# Side chains at the interface of a minibinder and an aldo/keto reductase

Target, a bacterial oxidoreductase of the aldo/keto reductase family (possibly one domain): MKTRKLGPLEVSEIGFGTMSFAATYGAAPGEAEAISVIRGAYDLGVTHFDTAEVYGPWTNEVLLGKALAPIRDKVTIATKFGWNIDQVTGARDWGLNSRPERIRQVAEASLKRLGVEVIDLFYQHRVDPDVPMEDVAGAVRDLIAAGKAQGCPRRSLPCPTADARARGGGATPASAKRRSKAGTPG

Starting design, a minibinder of 64 residues: MKKYKVMVFVEVENYKGEEESLNAKLESNDSKVLLKEVIKYLEDAEKEYKDVKSMEVDFKIHYQ

Co-folded model of the target and the binder:
């Protein structure tokens, strides 16, 4: 499989989105089979895996972390922040929250759910019009400096091809925006 | 019927510089066969379009 650059990361050309595994997560046969599919994608040359806090919520990150634990050093893991999720109940109102304090909270929780010390790519799911982009970028830069996210230059994070600014500011991928607007990321 | 289903979603740039969204549904009783079909879909898109910007796959396992 070809590789491409995603900022400083070298990733497989296919990004493996794990969104729908949250719909099957929690059933005993469903977890083992989901792990088999994820590892099967790696066996075929996929090295870039993408999840989000909002998938499930939370349970998709837990699943991906379990699946990738034996091959952690051979893959890149991307996850996302930016949806307003009740941090106690998991309730999703489909509002946005990319305030710096929330980004830090989400990053720490995502590290634990994934079972990793570093998130290779940590990015905004959707642009939050109530938060200046420099504040979002600043929070992500602080996480990189703390060793919690990949040590990318601050201009390359979020990475350009997965950058929420590119998605929010361009005529591109209307389908990704429609999925976000459909009210269910799952 | 089929145990594994996948939605494939691809963002491409055509030779006019315009962005297009491609999608497909694939299914199989064998997840490795299904994953190989996904890779072939990518390879076919690479032949037809100027650039493949991203590809997402969404797998579903039919539980019972």
């Amino acid at each position: 499989m070809k590789t491409r650059k995603l900022g400083p990361l070298e990733v497989s050309e296919i990004g493996f989105g794990t969104m729908s595994f949250a719909a099957t997560y929690g059933a005993a046969p469903g977890e083992a089979e989901a792990i088999s599919v994820i590892r099967g994608a790696y066996d075929l040359g996929v090295t870039h895996f993408d999840t989000a806090e909002v998938y499930g919520p939370w349970t998709n990150e837990v699943l991906l972390g379990k699946a990738l634990a034996p091959i952690r050093d051979k893959v890149t893991i991307a996850t996302k922040f930016g949806w307003n999720i009740d941090q106690v109940t998991g309730a999703r109102d489909w509002g946005l929250n990319s305030r710096p304090e929330r980004i830090r909270q989400v990053a720490e929780a995502s590290l634990k759910r994934l079972g990793v010390e570093v998130i290779d790519l940590f990015y905004q799911h959707r642009v939050d019009p109530d938060v200046p982009m420099e504040d979002v970028a600043g929070a992500v830069r602080d996480l990189i400096a703390a060793g919690k996210a990949q040590g990318c230059p601050r201009r390359s994070l979020p990475c350009p091809t997965a950058d929420a600014r590119a998605r929010g500011g361009g005529a591109t991928p209307a389908s990704a925006k429609r999925r976000s607007k459909a009210g269910t990321p799952g | 019927m089929k145990k594994y289903k996948v939605m494939v979603f691809v963002e491409v740039e055509n030779y006019k510089g315009e962005e297009e969204s491609l999608n497909a549904k694939l299914e199989s009783n064998d997840s490795k066969v299904l994953l190989k079909e996904v890779i072939k879909y990518l390879e076919d898109a690479e032949k037809e379009y100027k650039d493949v910007k991203s590809m997402e796959v969404d797998f579903k396992i039919h539980y019972q």

In the starting model, the binder met the site with its helix and third strand. On the helix, Leu35, Lys36, Ile39 and Leu42 covered a largely nonpolar patch formed by target Met1, Ile14, Gly40, Ala41 and Leu44. On the strand, Met55 made a backbone hydrogen bond with target Gly15, while Val57, Phe59 and Ile61 lay across target Phe16, Phe21, Glu33, Ala34 and Val37.

All structures and changes in binding described here were computed, and none was checked by experiment. Each trial edited the working design, meaning the best binder so far.

## The third strand and its surroundings

Trial 1 combined E19R, S31F and F59I, and predicted affinity fell. Binder Phe59 had rested against target Phe16, Phe21 and Val37, whereas Ser31 only grazed the target and Glu19 had no lasting partner. Removing a ring from an aromatic cluster is a plausible cause, but the variant could not be placed reliably and no edit was isolated.

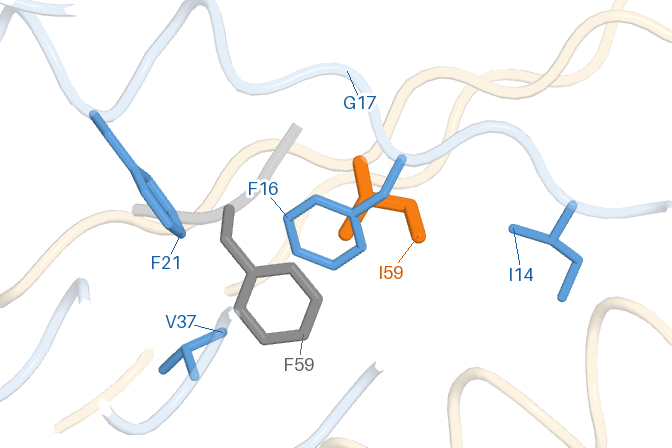
F59I overlaid on the earlier pose near target Phe16, Phe21 and Val37, with the old side chain gray, the new one orange and target residues blue. The close-ups each come from a single predicted structure, whose polar contacts are dashed; the text goes by what most predictions agree on, which may be fewer bonds.

With L42F, V57F and Y63K in trial 2, the modelled interaction became much weaker. Binder Leu42 had contacted target Ile14, Val57 had contacted target Phe16, and Tyr63 had brushed target Pro29 and Gly30. No dependable pose emerged, so the loss could not be divided among the edits.

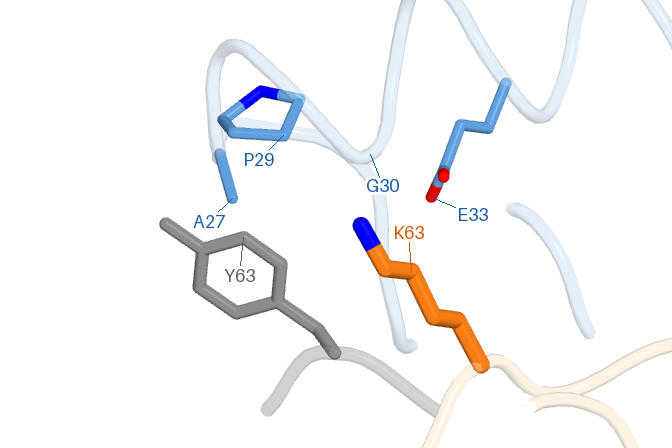
Y63K overlaid on the earlier pose near target Pro29, Gly30 and Glu33.

Trial 3, comprising F9Y, E46R and Y63K, was expected to hurt. In the binder, Phe9 had no regular target partner, and Glu46 sat near the similarly charged target Glu13. The new pose was again uncertain. Although Y63K was shared with trial 2, its own effect remained unknown.

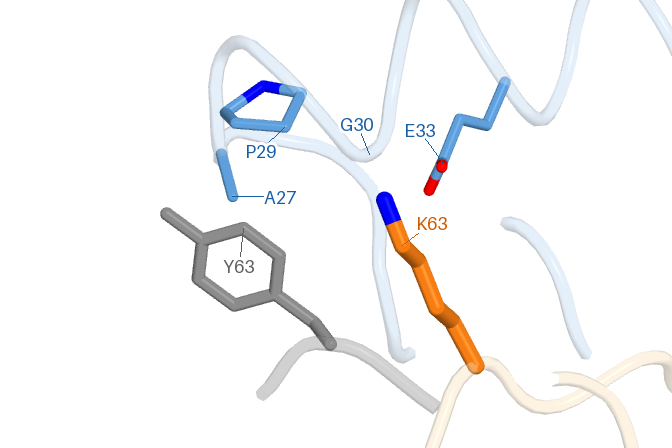
Y63K superimposed on the earlier pose beside target Ala27, Pro29 and Gly30.

Trial 4 introduced K3Q, I39T and I61M, which lowered predicted affinity. Binder Gln3 lost the salt bridge that lysine had made with target Glu33, and Thr39 kept target Leu44 but lost target Met1. Binder Met61 reached target Phe21, Ala34 and Val37 in a shifted pose. Any benefit from that packing was apparently outweighed.

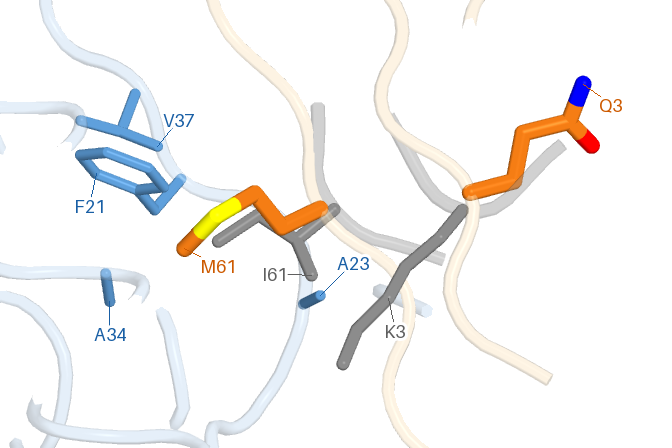
I61M and K3Q with target Phe21, Ala34 and Val37, the old binder overlaid on the new pose.

Trial 5 made the single edit D58E, and predicted affinity rose. On the binder's third strand, Asp58 had only skimmed target Gly17, Met19 and Ser20. As the pose adjusted, Glu58 settled against target Gly17 and hydrogen-bonded to the backbone of target Met19. The extra methylene probably gave the same charged group enough reach to find a partner. This variant became the working design.

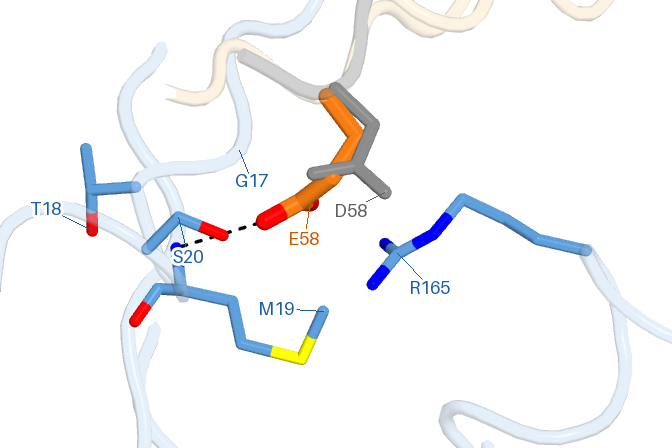
D58E with target Gly17, Met19 and Ser20, the old binder overlaid on the new pose.

In trial 6, N23Q, E46R and V57F made the modelled interaction much stronger. On the binder's helix, Glu46 had formed a salt bridge with target Lys2 while lying near target Glu13. Arg46 reversed this arrangement, bridging to the glutamate and packing against both residues despite the lysine's like charge. Binder Phe57 kept valine's contacts with target Ile14 and Phe16 and its backbone hydrogen bonds with target Gly15 and Gly17, and added packing against that Gly15. Binder Gln23 made only glancing contacts.

Fuller packing and the new charge pairing probably contributed, although no edit was isolated. E46R and V57F had each appeared in a rejected combination, showing how a group's outcome can say little about one member. All three edits joined D58E in the working design.

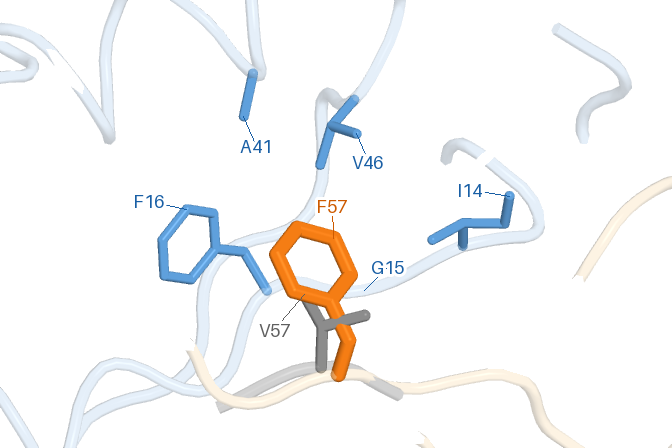
V57F beside target Ile14, Gly15 and Phe16.

## The binder's sheet and target Arg165

Trial 7 tested S21Y, and predicted affinity dropped. Ser21, on the binder's second strand, had no persistent contact, whereas Tyr21 leaned on target Arg165. The pose moved, bringing binder Glu56 near target Asp50. That repulsion may have cost more than the added contact supplied.

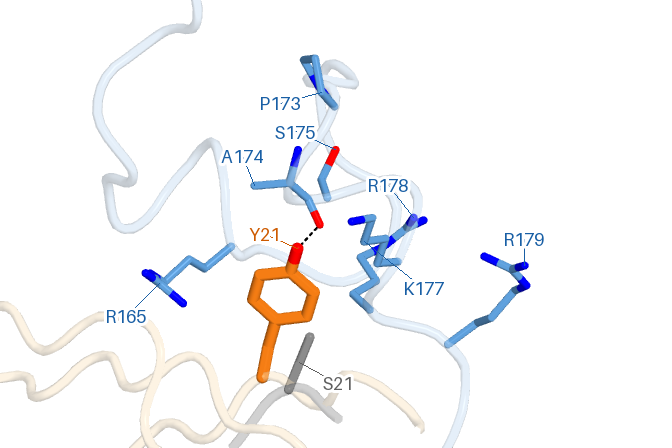
S21Y near target Arg165, Pro173 and Lys177.

The edit in trial 8, E27D, was expected to hurt greatly. Neither side chain at this second-strand position engaged the target. Nevertheless, the binder shifted, separating its Tyr4 and Ile61 from target Glu33 and its Phe59 from target Phe21. Aspartate generally suits strands less well than glutamate, so the effect may have passed through the binder's fold.

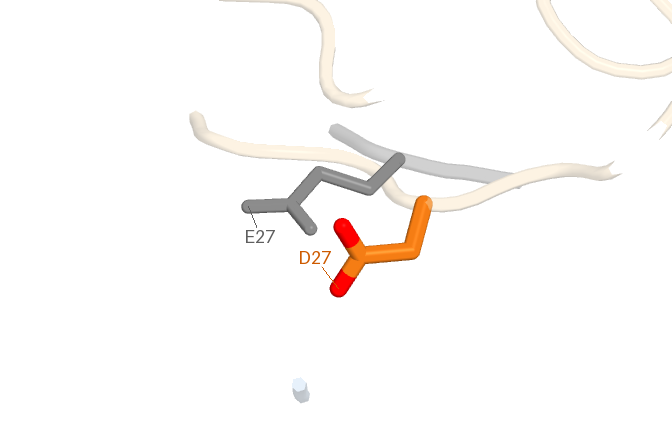
E27D, with the old binder overlaid on the new pose and no target residue close enough to draw.

With E56P in trial 9, predicted affinity fell steeply. Binder Glu56 had formed a salt bridge with target Arg165, while proline merely brushed target Gly15 and His48. Contacts along the binder's helix also rearranged. Losing the charge pair was a likely cause, perhaps compounded by proline's constraint on the strand backbone.

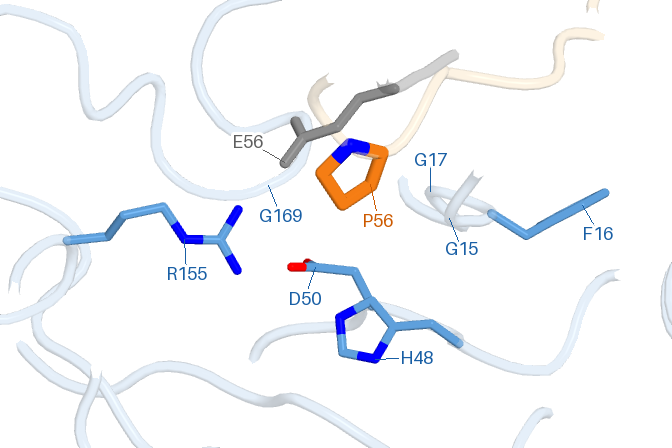
E56P near target Gly15, His48 and Asp50.

Trial 10 brought together F9Y, S21Y and E56D, and the modelled interaction weakened. Binder Tyr21 gained packing with target Pro173 and a backbone hydrogen bond with target Lys177, while Tyr9 found no stable partner. Binder Asp56 lay against target Gly15 and Thr161 without the bridge to target Arg165. Length as well as charge may therefore matter at position 56, though the accompanying edits clouded the comparison.

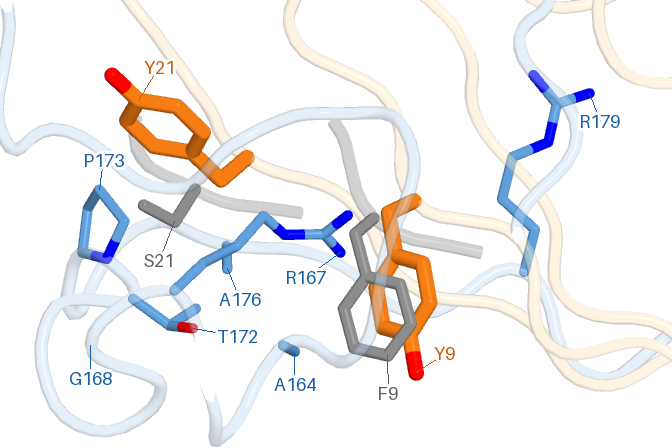
S21Y and F9Y near target Arg167, Thr172 and Pro173.

In trial 11, F9Y, S21Y and K32Q reduced predicted affinity. None of the original side chains had held a lasting contact. Afterwards, binder Tyr21 grazed target Thr172 and Gln32 grazed target Leu44, which explained little. Tyr21 had now met different partners in each variant, suggesting that it had no well-defined pocket.

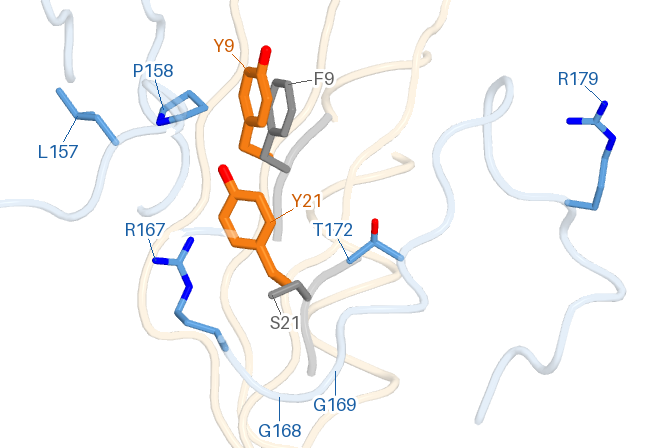
S21Y and F9Y near target Leu157, Gly168 and Thr172.

## The helix and adjoining strands

Trial 12 tested Y41V and left predicted affinity about the same. The pose shifted, but neither side chain at this helix position made sustained contact with the target, which may explain the tolerance. The working design kept Tyr41.

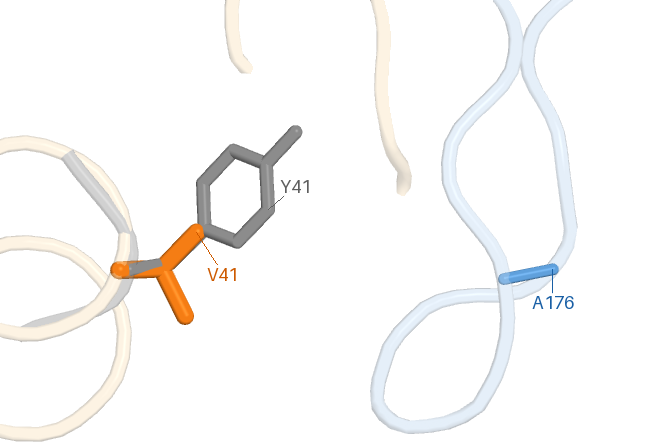
Y41V with target Ala176.

Trial 13 applied I39T alone, and the modelled interaction became far weaker. Binder Ile39 had nestled among target Met1, Ile14 and Leu44, whereas threonine scarcely reached the leucine. Binder Met55 also lost its backbone hydrogen bond with target Gly15, and new contacts elsewhere did not compensate. A smaller, polar side chain appeared poorly suited to this nonpolar patch, consistent with trial 4.

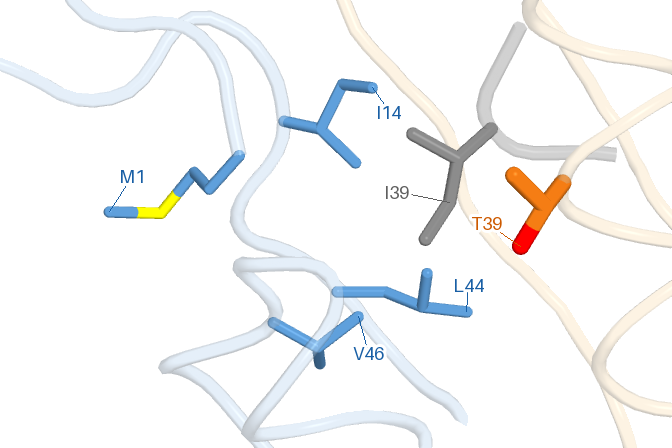
I39T among target Met1, Ile14, Leu44 and Val46.

Together, E43H, K53W and F59W in trial 14 were expected to hurt substantially. Binder His43 lost glutamate's faint contacts, and Trp53 removed a positive charge near target Arg155. Binder Trp59 retained target Phe16, Phe21 and Val37 as partners and added a backbone hydrogen bond to target Ser20. However, binder Phe57, Lys60 and Ile61 each lost packing. The larger ring may have displaced the strand, but its effect was not isolated.

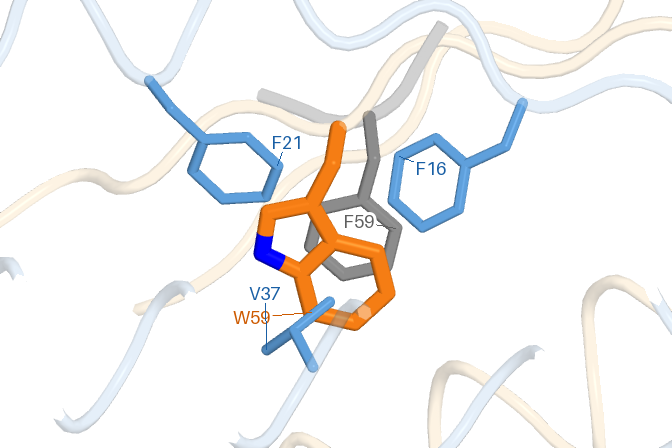
F59W against target Phe16, Phe21 and Val37.

Trial 15 combined E27K, E56A and K60R, and predicted affinity dropped sharply. Binder Ala56 could not bridge to target Arg165, Arg60 contacted target Gly17 in place of Ser20, and Lys27 remained without a partner. Every replacement of binder Glu56 had thus removed the salt bridge and accompanied a predicted loss, although the other edits could have contributed here.

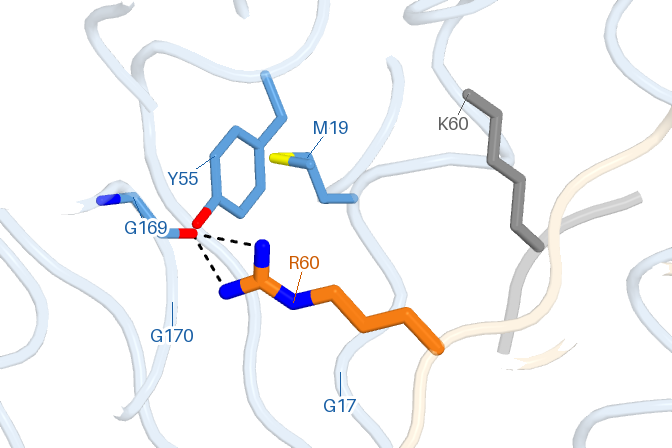
K60R near target Gly17, Met19 and Tyr55, the old binder overlaid on the new pose.

In trial 16, L35R greatly weakened the modelled interaction. Binder Leu35 had fitted against Gly40 and Ala41 on a target helix. The variant had no trustworthy pose, but a long, charged side chain would plausibly fit poorly against these small residues, which offer no countercharge.

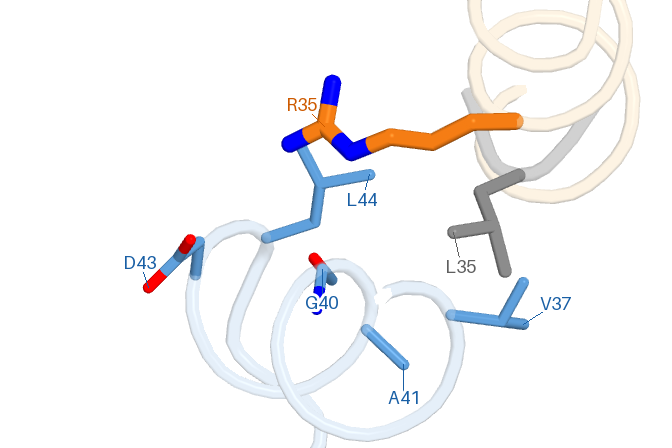
L35R overlaid on the earlier pose near target Gly40, Ala41 and Leu44.

Trial 17 isolated F9Y, and predicted affinity declined. Neither ring on the binder's first strand held a steady target contact, so although the pose moved, the contacts gave no explanation. This edit may also have contributed to the outcomes of trials 3, 10 and 11.

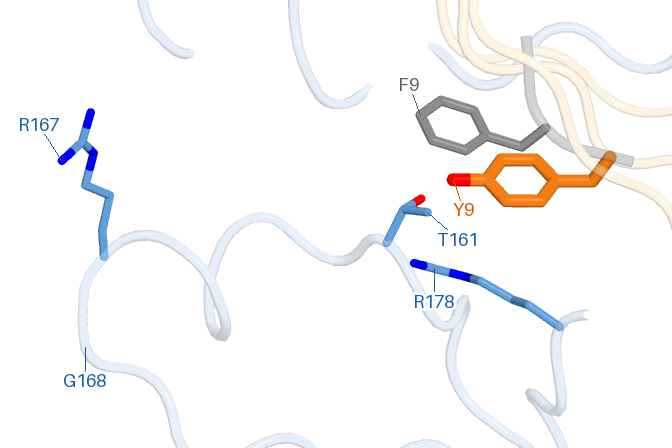
F9Y near target Thr161, Arg167 and Arg178.

Trial 18 introduced M7L, I39F and R46Q, with a large fall in predicted affinity. Binder Phe39 kept target Ile14 and Leu44 but lost target Met1, while Gln46 gave up the salt bridge to target Glu13. Binder Leu7 only skimmed target Ser180, and Phe57 and Glu58 lost packing against target Gly15 and Gly17, respectively. Both altered shape and lost charge may have mattered.

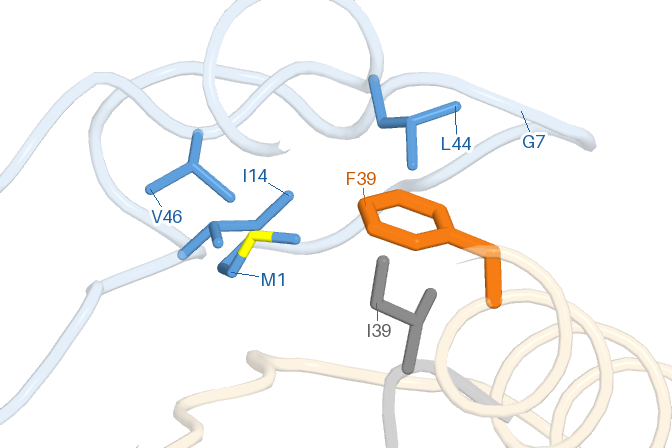
I39F among target Met1, Ile14 and Leu44.

## The whole interface

The best design came from trial 6 and carried N23Q, E46R, V57F and D58E. Its modelled interaction was much stronger than that of the starting design.

Final sequence: MKKYKVMVFVEVENYKGEEESLQAKLESNDSKVLLKEVIKYLEDARKEYKDVKSMEFEFKIHYQ

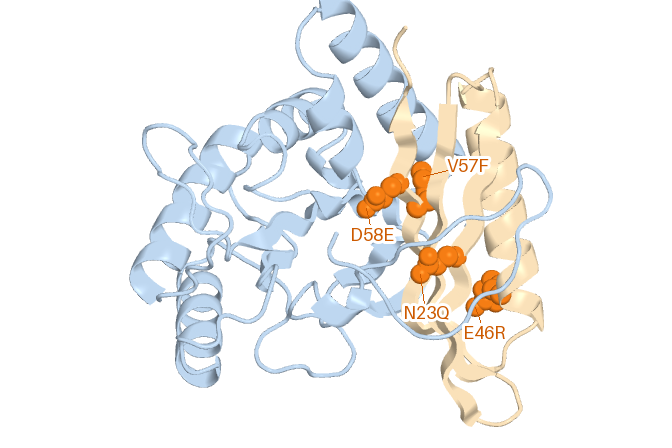
The final complex, with the target pale blue, the binder pale orange and side chains that differ from the start as orange spheres.

The predictions favored a binder strand paired with the backbone of target Gly15 and Gly17, presenting Phe57 and Phe59 to the nonpolar surface of target Ile14, Phe16, Phe21 and Val37. Beside it, they favored aliphatic helix residues, especially binder Leu35 against target Gly40 and Ala41, and binder Ile39 among target Met1, Ile14 and Leu44. Long, charged side chains suited the margins: binder Arg46 for target Glu13, binder Glu56 for target Arg165, and binder Glu58 against target Gly17, although its hydrogen bond to target Met19 was absent from the final model.

The predictions disfavored arginine at binder position 35, threonine at 39 and replacement of Glu56. Changes to binder Phe59 also fared poorly, though only tested in combinations. Binder Phe9, Ser21 and Glu27 were best retained, since even edits at positions without steady target contacts could shift the pose and lower predicted affinity.